# Nanobody substitutions at the surface of a bacterial CYTH domain

The surface this nanobody covers belongs to a bacterial CYTH domain-containing protein. It comprises a loop and a short helix near the start of the chain, together with neighboring strands and loops. Structures and outcomes alike come from computation, with nothing measured at the bench.

Target sequence: MTNEIERKFLVKEIPAGLMNYPSNEISQGYLAVTDDAEIRIRKKGNKYFETVKSGKGLKRKEIEVEIGEKAFRSLWPRTEGKRVDKTRYEIPYDGLVIELDVYSGPLAGLAVAEVEFVSEEESARFSPPEWLGREVTHDVRYGNKSLALYGKPVD

Starting nanobody: EVQLVESGGGLVQPGRSLTLSCAASGFAVSTYGMGWYRQAPGKQRELVAAIVSVWTGYADSVKGRFTISRDNAKNSIYLQMNSLRPEDTALYYCAANNNEGGDKKMYWGQGTQVTVSS

Co-folded model of the target and the binder:
């Protein structure tokens, strides 16, 4: 997938049926963050990943590989103070899937929804459900990197 | 072994209150999604209230009247039911799920009966 159109929202409440939707526990931590590079590791359910983002501006590349549990456990201590723990729920809505992240640990009390669209037209037609709140699509403070490094945004 | 044990049901008059309790064992209630479901005779089981992390959610039919809460020290959840109506008559179940590892498993209690009748 080369072009993804995403919109990101805070929430007013969780939907009552949240427990019935598919979900995965996610633990993510950053090994390195520089202007030109980002290295993170992630546990998602029973699988473990390493992601390297490199480059500048519009030519940024992303490489993700699956790693073993042993490698993850060896690297995890190096992420201390730079972590995100959350449960990601997949909620069907109007032919789309809303990904609702419910954060835990130091970020407890934060919940953020993301929606991916196949086109700008689909995005423009999106009618947010009542449980979604303020759109934060372009607020970098709600990205996982910023949350891991700096905690919940202060307004 | 995961177990959920409900208590606190009974017969009450319309407009009165009840508190349901659910004691959990075999897991920490803080680590699972927890909820209350109900099933009236001849109807499908429906979600009434859920608590996930610090967030709560309610069915529209009970918003403003029912409150779910959690006590991690007692490893229990509760449902405070105020302003009860005859339509709230049902068997109430405590439920928990563990979505870890993609293996979704819902655990259920045996249920506690709530009957709202004059």
């Amino acid at each position: 997938m080369t072009n993804e159109i995403e919109r990101k929202f805070l929430v007013k409440e969780i939907p009552a049926g949240l427990m019935n939707y598919p979900s995965n526990e996610i633990s993510q931590g950053y090994l390195a963050v520089t202007d030109d590079a980002e290295i993170r590791i992630r546990k998602k359910g029973n699988k473990y990943f390493e992601t390297v983002k490199s480059g500048k501006g519009l030519k940024r590349k992303e490489i993700e590989v699956e790693i073993g549990e042993k490698a993850f456990r060896s690297l995890w201590p190096r992420t201390e103070g730079k972590r995100v723990d959350k449960t990601r729920y997949e909620i069907p809505y109007d032919g789309l899937v809303i990904e609702l992240d419910v954060y835990s640990g130091p970020l407890a009390g934060l919940a953020v929804a993301e929606v991916e669209f196949v086109s700008e037209e689909e995005s423009a037609r999106f009618s947010p459900p009542e449980w979604l709140g303020r759109e934060v699509t372009h607020d970098v403070r709600y990205g996982n990197k910023s949350l891991a490094l700096y905690g919940k945004p202060v307004d | 072994e995961v177990q959920l044990v409900e208590s606190g049901g009974g017969l009450v008059q319309p407009g009165r209150s009840l508190t349901l309790s659910c004691a959990a064992s075999g897991f920490a209630v803080s680590t699972y999604g927890m909820g209350w479901y109900r099933q009236a005779p001849g109807k499908q089981r429906e979600l009434v209230a859920a608590i996930v992390s610090v967030w709560t959610g309610y069915a529209d039919s009970v918003k403003g009247r029912f409150t779910i809460s959690r006590d991690n020290a007692k490893n229990s959840i509760y449902l405070q039911m105020n302003s009860l109506r005859p339509e709230d008559t049902a068997l109430y179940y405590c439920a928990a799920n563990n979505n870890e590892g993609g293996d979704k498993k819902m655990y259920w209690g045996q249920g506690t009966q709530v009957t709202v009748s004059s």

Numbering runs sequentially along each chain, without an antibody convention. Initially, the binder's CDR2 lies against the target around Ile14 and Gly109, while CDR3 reaches Met19 and Ser23. From the framework, Tyr37 hydrogen-bonds to target Asn20, and Lys63 forms a salt bridge with target Glu13.

Each round modifies the reference, the best design so far, and is compared with it.

## Round 1: Gly35Asn + Gly102Asn

With asparagine at both positions, the variant ranks far worse than the start. Binder Gly35 in CDR1 and Gly102 in CDR3 only graze target Met19 and Asn24, respectively. The variant cannot be placed reliably, so crowding at either site is only a possible explanation.

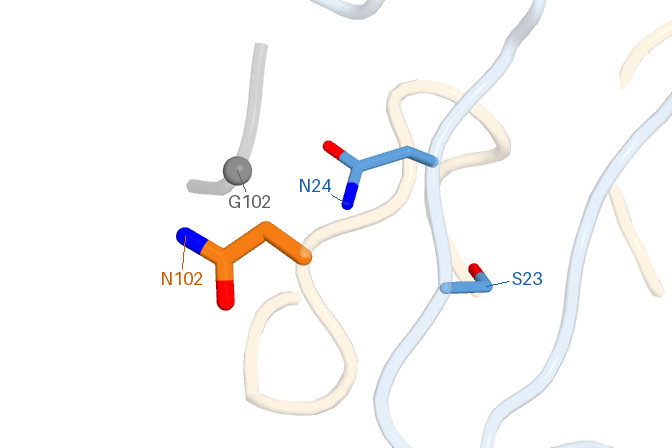
Gly102Asn overlaid on the earlier pose near target Ser23 and Asn24, with the old residue gray, the new one orange and the target blue. Dashes in these pictures mark polar contacts in a single prediction; only those that persist from model to model count as bonds in the text.

## Round 2: Gly33Pro

Proline at 33 is expected to help, and this variant becomes the reference. Where the binder's glycine scarcely reaches target Met19, the proline ring packs against it, probably covering more of that nonpolar side chain.

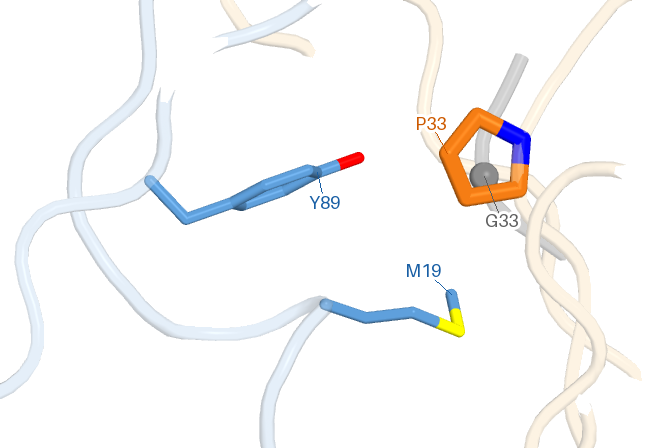
Gly33Pro beside target Met19 and Tyr89.

## Round 3: Trp55Val

The calculation strongly disfavors valine at 55. Binder Trp55 spreads across target Val11, Glu13, Ile14, Gly109 and Ala111, whereas the variant finds no dependable pose. Valine is also hydrophobic, but presumably too small to span this patch.

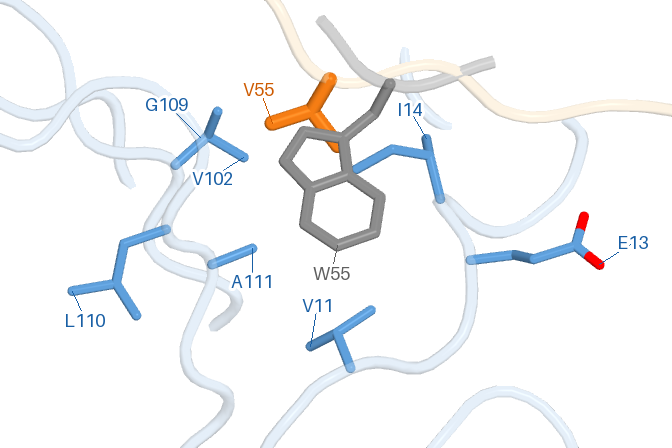
Trp55Val among target Val11, Glu13, Ile14, Gly109 and Ala111.

## Round 4: Val52Ile

Isoleucine at 52 scores level with the reference, so valine stays. Both CDR2 side chains rest on target Ile14 and Leu18, and isoleucine trades Tyr89 for Met19. The extra carbon seems tolerated without net benefit.

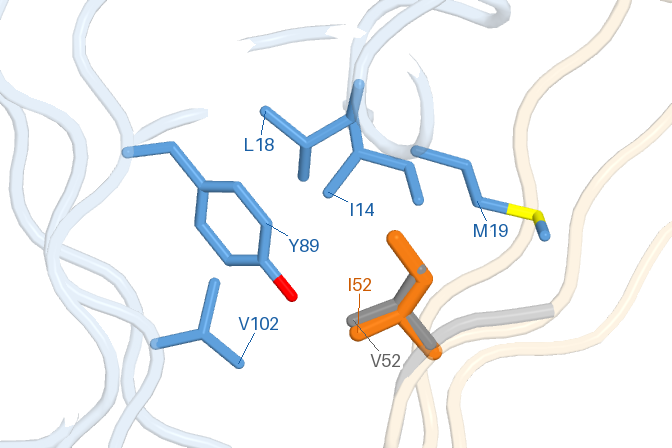
Val52Ile with target Ile14, Leu18, Met19 and Tyr89.

## Round 5: Val52Thr

Threonine at the same position scores far below the reference. Valine's packing against target Ile14, Leu18 and Tyr89 gives way to an uncertain pose. Since the two side chains are similar in shape, the likely cost is placing a hydroxyl in nonpolar surroundings.

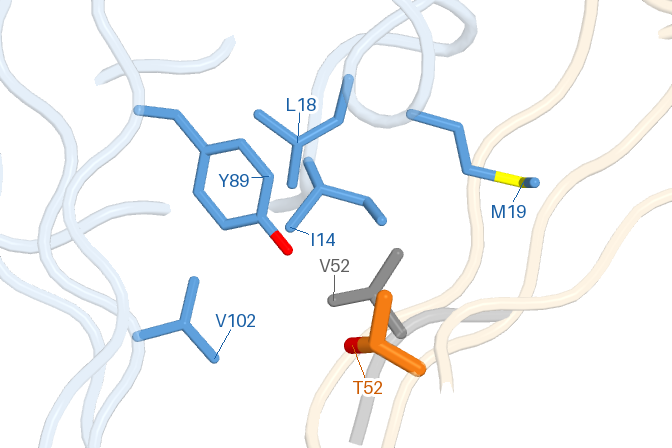
Val52Thr overlaid on the earlier pose near target Ile14, Leu18 and Tyr89.

## Round 6: Met34Trp + Tyr58Val

Tryptophan at 34 with valine at 58 is expected to hurt. Binder residue 34 skims target Met19 before and after, while residue 58 loses a faint contact with target Ala16. Such marginal contacts do not explain the decline.

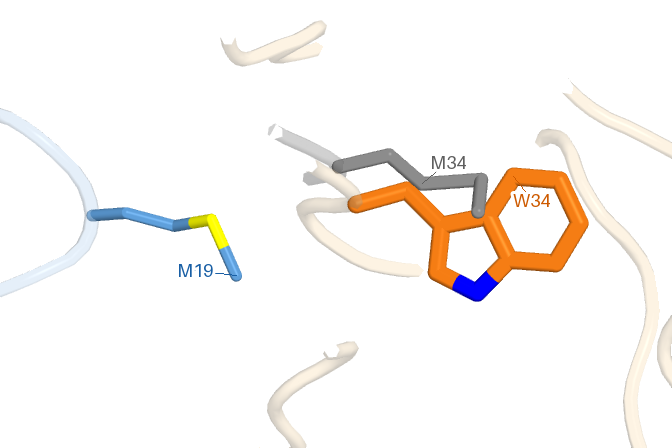
Met34Trp near target Met19.

## Round 7: Ala59Asp + Asn97Gln

Aspartate at 59 and glutamine at 97 leave the ranking essentially unchanged and are not kept. Binder residue 59 stays at the fringe of target Ala16. Gln97 preserves the hydrogen bond to the target's Met19 backbone and adds packing on that residue, but binder Met106 loses its own packing there, perhaps cancelling the gain.

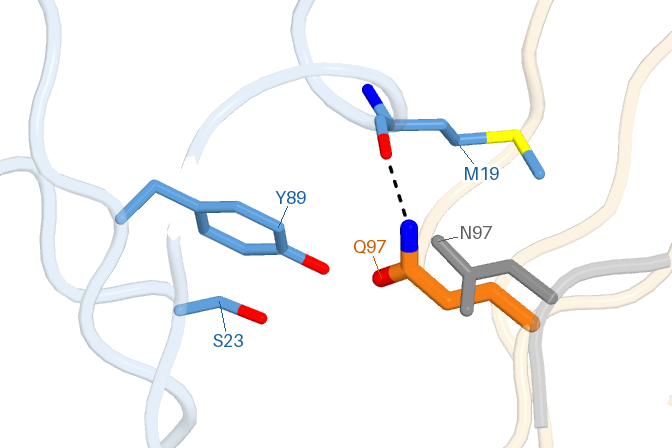
Asn97Gln with target Met19, Ser23 and Tyr89.

## Round 8: Pro33Met + Lys104Trp

The modelled interface deteriorates with methionine at 33 and tryptophan at 104. Binder Met33 reaches beyond target Met19 to Leu18 and Tyr89, though binder Val52 loses those two partners. Binder Lys104 hydrogen-bonds to the target backbone at Met19 and Tyr21, where tryptophan makes only glancing contact. These losses may outweigh the gains, which include binder Tyr37 against target Met19 and a bond from binder Asn99 to the target's Ser23 backbone.

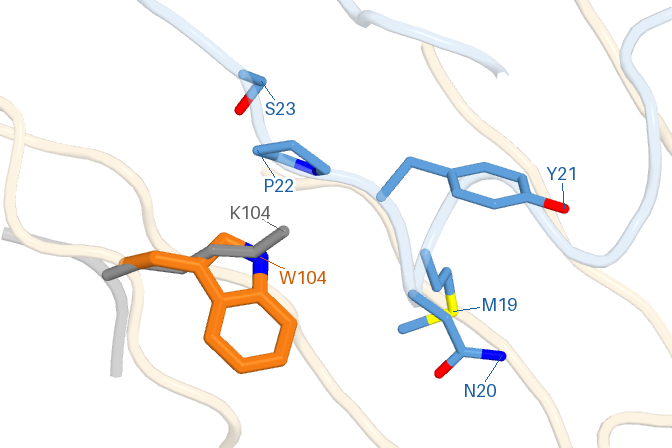
Lys104Trp along the target stretch from Met19 to Ser23.

## Round 9: Asn97Met + Asn99Phe

Methionine at 97 with phenylalanine at 99 ranks better, and both join Pro33 in the reference. The CDR3 asparagines give up hydrogen bonds to the target's Met19 backbone and Ser23. Instead, Met97 lies against target Met19 and Tyr89, and Phe99 covers target Ser23, Asn24, Glu25 and Thr87, although binder Val52 leaves Tyr89.

Even polar residues offer carbon surfaces to pack against. Broad coverage plausibly beats hydrogen bonds that compete with water, but neither substitution can be credited alone.

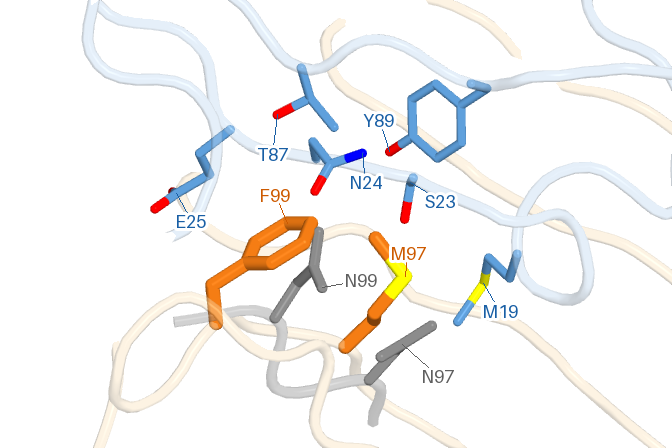
Asn97Met + Asn99Phe with target Met19, Ser23, Asn24, Glu25, Thr87 and Tyr89.

## Round 10: Asp103Glu

Glutamate at 103 is favored by the calculation and carried forward. The binder side chain lengthens and keeps its charge, yet both versions merely brush target Asn46. The contacts leave this gain unexplained.

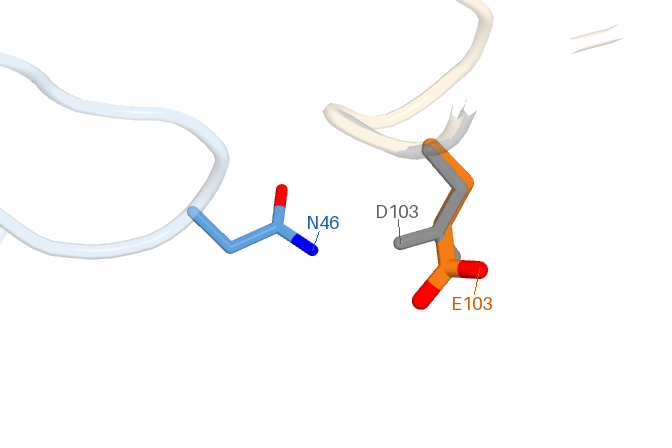
Asp103Glu near target Asn46.

## Round 11: Pro33Leu + Trp55Phe

With leucine at 33 and phenylalanine at 55, the modelled interface improves, giving a new reference. Binder Leu33 retains target Met19 and adds Leu18 and Tyr89. Binder Phe55 keeps target Val11, Ile14 and Ala111, exchanging Lys12 for Gly109 and Leu110.

Elsewhere, binder Tyr37 and Ala95 close on target Met19, binder Ser53 gains a hydrogen bond to the target's Gly109 backbone, and binder Val52 loses target Leu18. Together, the longer aliphatic chain and smaller ring may seat the nanobody more snugly.

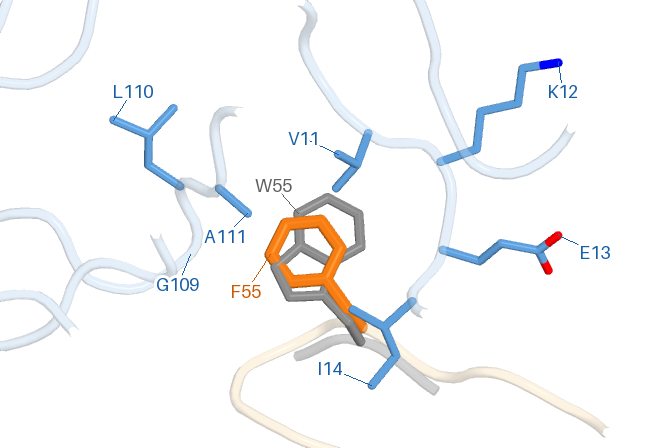
Trp55Phe among target Val11, Lys12, Ile14, Gly109, Leu110 and Ala111.

## Round 12: Ser53Leu

Leucine at 53 scores below the reference. It leans on target Ala108 but lacks the hydroxyl of binder Ser53, which bonds to the target's Gly109 backbone. Here, added packing apparently fails to repay a lost hydrogen bond.

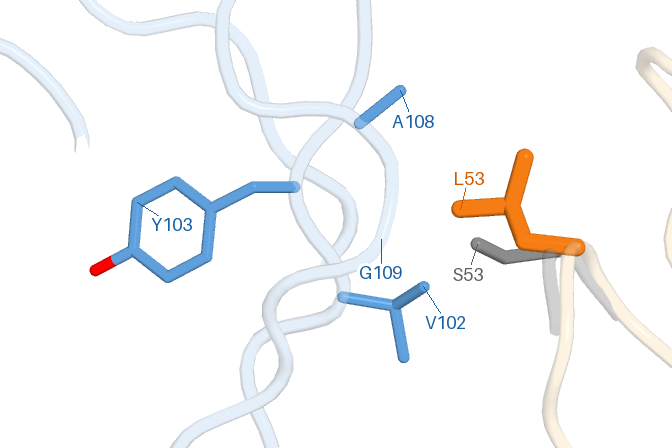
Ser53Leu beside target Ala108 and Gly109.

## Round 13: Leu33Phe + Asn98Asp

Phenylalanine at 33 with aspartate at 98 is expected to hurt badly. Binder Leu33 fits against target Leu18, Met19 and Tyr89, while binder Asn98 has no consistent target partner. The variant's placement is unreliable. A rigid ring may crowd the site, or the new charge may disturb CDR3.

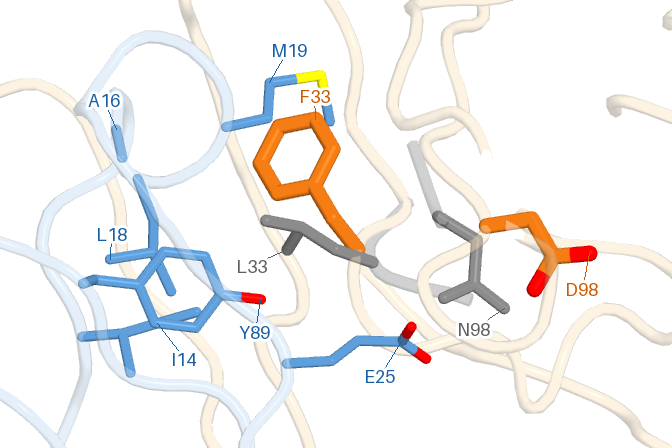
Leu33Phe + Asn98Asp overlaid on the earlier pose near target Leu18, Met19, Glu25 and Tyr89.

## Round 14: Val52Glu + Lys104Asn

The variant with glutamate at 52 and asparagine at 104 ranks far worse. In the reference, Val52 contacts target Ile14 and Val102, and Lys104 bonds to the target backbone at Met19 and Tyr21. The variant sits differently: Glu52 approaches the like-charged target Glu50, while Asn104 meets target Ala32 and bonds to the backbone of Val33. The cost of burying a carboxylate may drive this shift, though losing lysine could contribute.

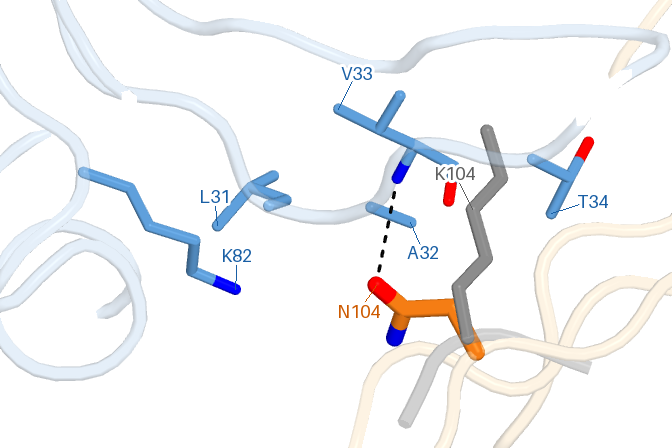
Lys104Asn near target Ala32 and Val33, with the earlier binder overlaid on the variant's pose.

## Round 15: Phe99Ser + Gly102Ser

Serines at 99 and 102 are heavily disfavored by the calculation. Binder Phe99's coverage of target Ser23 to Glu25 and Thr87 shrinks to light touches, while binder residue 102 remains peripheral. Packing also disappears between binder Tyr37, Ala95 and Met97 and target Asn20, Met19 and Tyr89, respectively. Removing the ring is the likelier cause, although it is not tested alone.

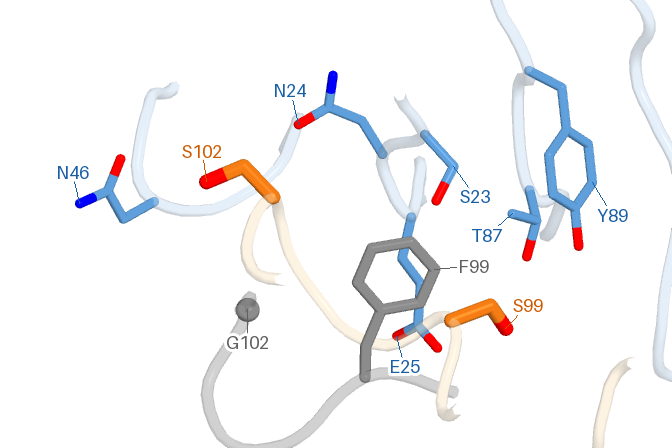
Phe99Ser + Gly102Ser with target Ser23, Asn24, Glu25, Asn46 and Thr87.

## Round 16: Gly35Leu + Gly57Phe

Leucine at 35 with phenylalanine at 57 scores far below the reference. Binder Gly35 just reaches target Met19, and binder Gly57 skirts target Ile14 and Ala16. No trustworthy pose emerges for the variant. As in round 1, position 35 may lack room for a side chain, but both rounds also replace another glycine.

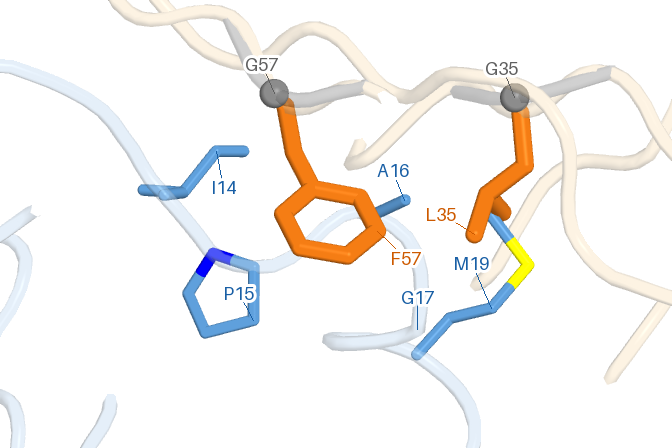
Gly35Leu + Gly57Phe overlaid on the earlier pose near target Ile14, Ala16 and Met19.

## Round 17: Tyr58Phe

Phenylalanine at 58 ranks about the same, so the reference stands. Binder Tyr58 grazes target Ala16, and phenylalanine lightly touches both that residue and Ile14. The hydroxyl appears to contribute little.

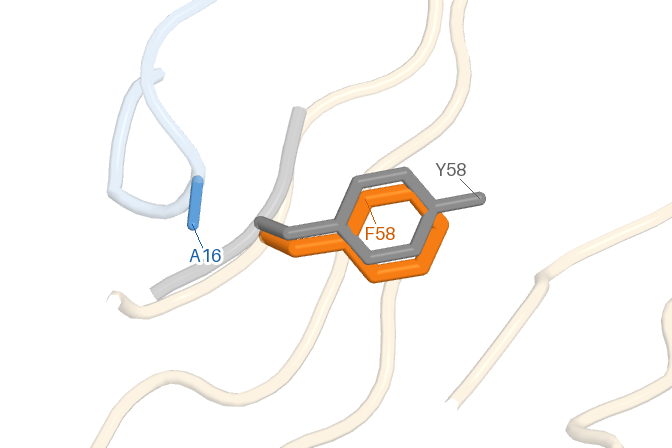
Tyr58Phe near target Ala16.

## What the target wants from a binder

The best design is the one from round 11, predicted to be far better than the start. It carries Gly33Leu + Trp55Phe + Asn97Met + Asn99Phe + Asp103Glu.

Final nanobody: EVQLVESGGGLVQPGRSLTLSCAASGFAVSTYLMGWYRQAPGKQRELVAAIVSVFTGYADSVKGRFTISRDNAKNSIYLQMNSLRPEDTALYYCAAMNFEGGEKKMYWGQGTQVTVSS

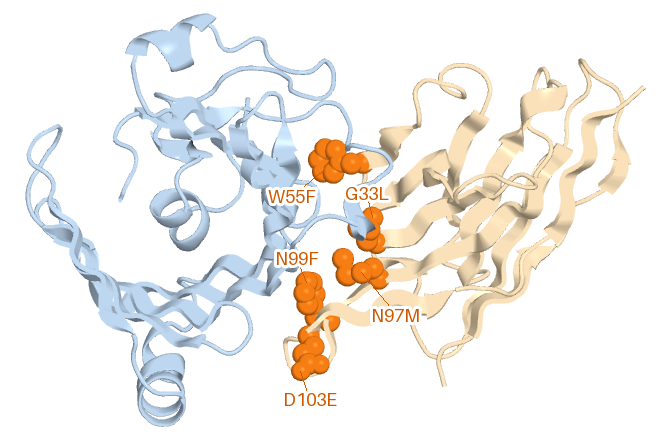
The whole final complex, with the target pale blue, the binder pale orange and side chains that differ from the start as orange spheres.

The predictions favor nonpolar packing around target Met19. Binder Leu33 and Met97 link it to target Tyr89, while binder Tyr37, Ala95 and Met106 also surround it. To one side, the binder does best with an aromatic ring at 55, over target Val11, Ile14 and Ala111, and valine or isoleucine at 52. To the other, phenylalanine at 99 covers the target strand from Ser23 to Glu25.

The favored design also retains polar anchors: binder Ser53 and Lys104 to the target backbone, binder Tyr37 to target Asn20, and binder Lys63 to target Glu13. Glutamate is preferred at binder position 103 for no evident structural reason.

The predictions argue against a polar residue at binder position 52, a small one at 55, and leucine at 53. Less certainly, because the evidence comes from paired substitutions, they discourage charge at 52, phenylalanine at 33, losing Phe99 or Lys104, and adding side chains to the glycines at 35, 57 and 102.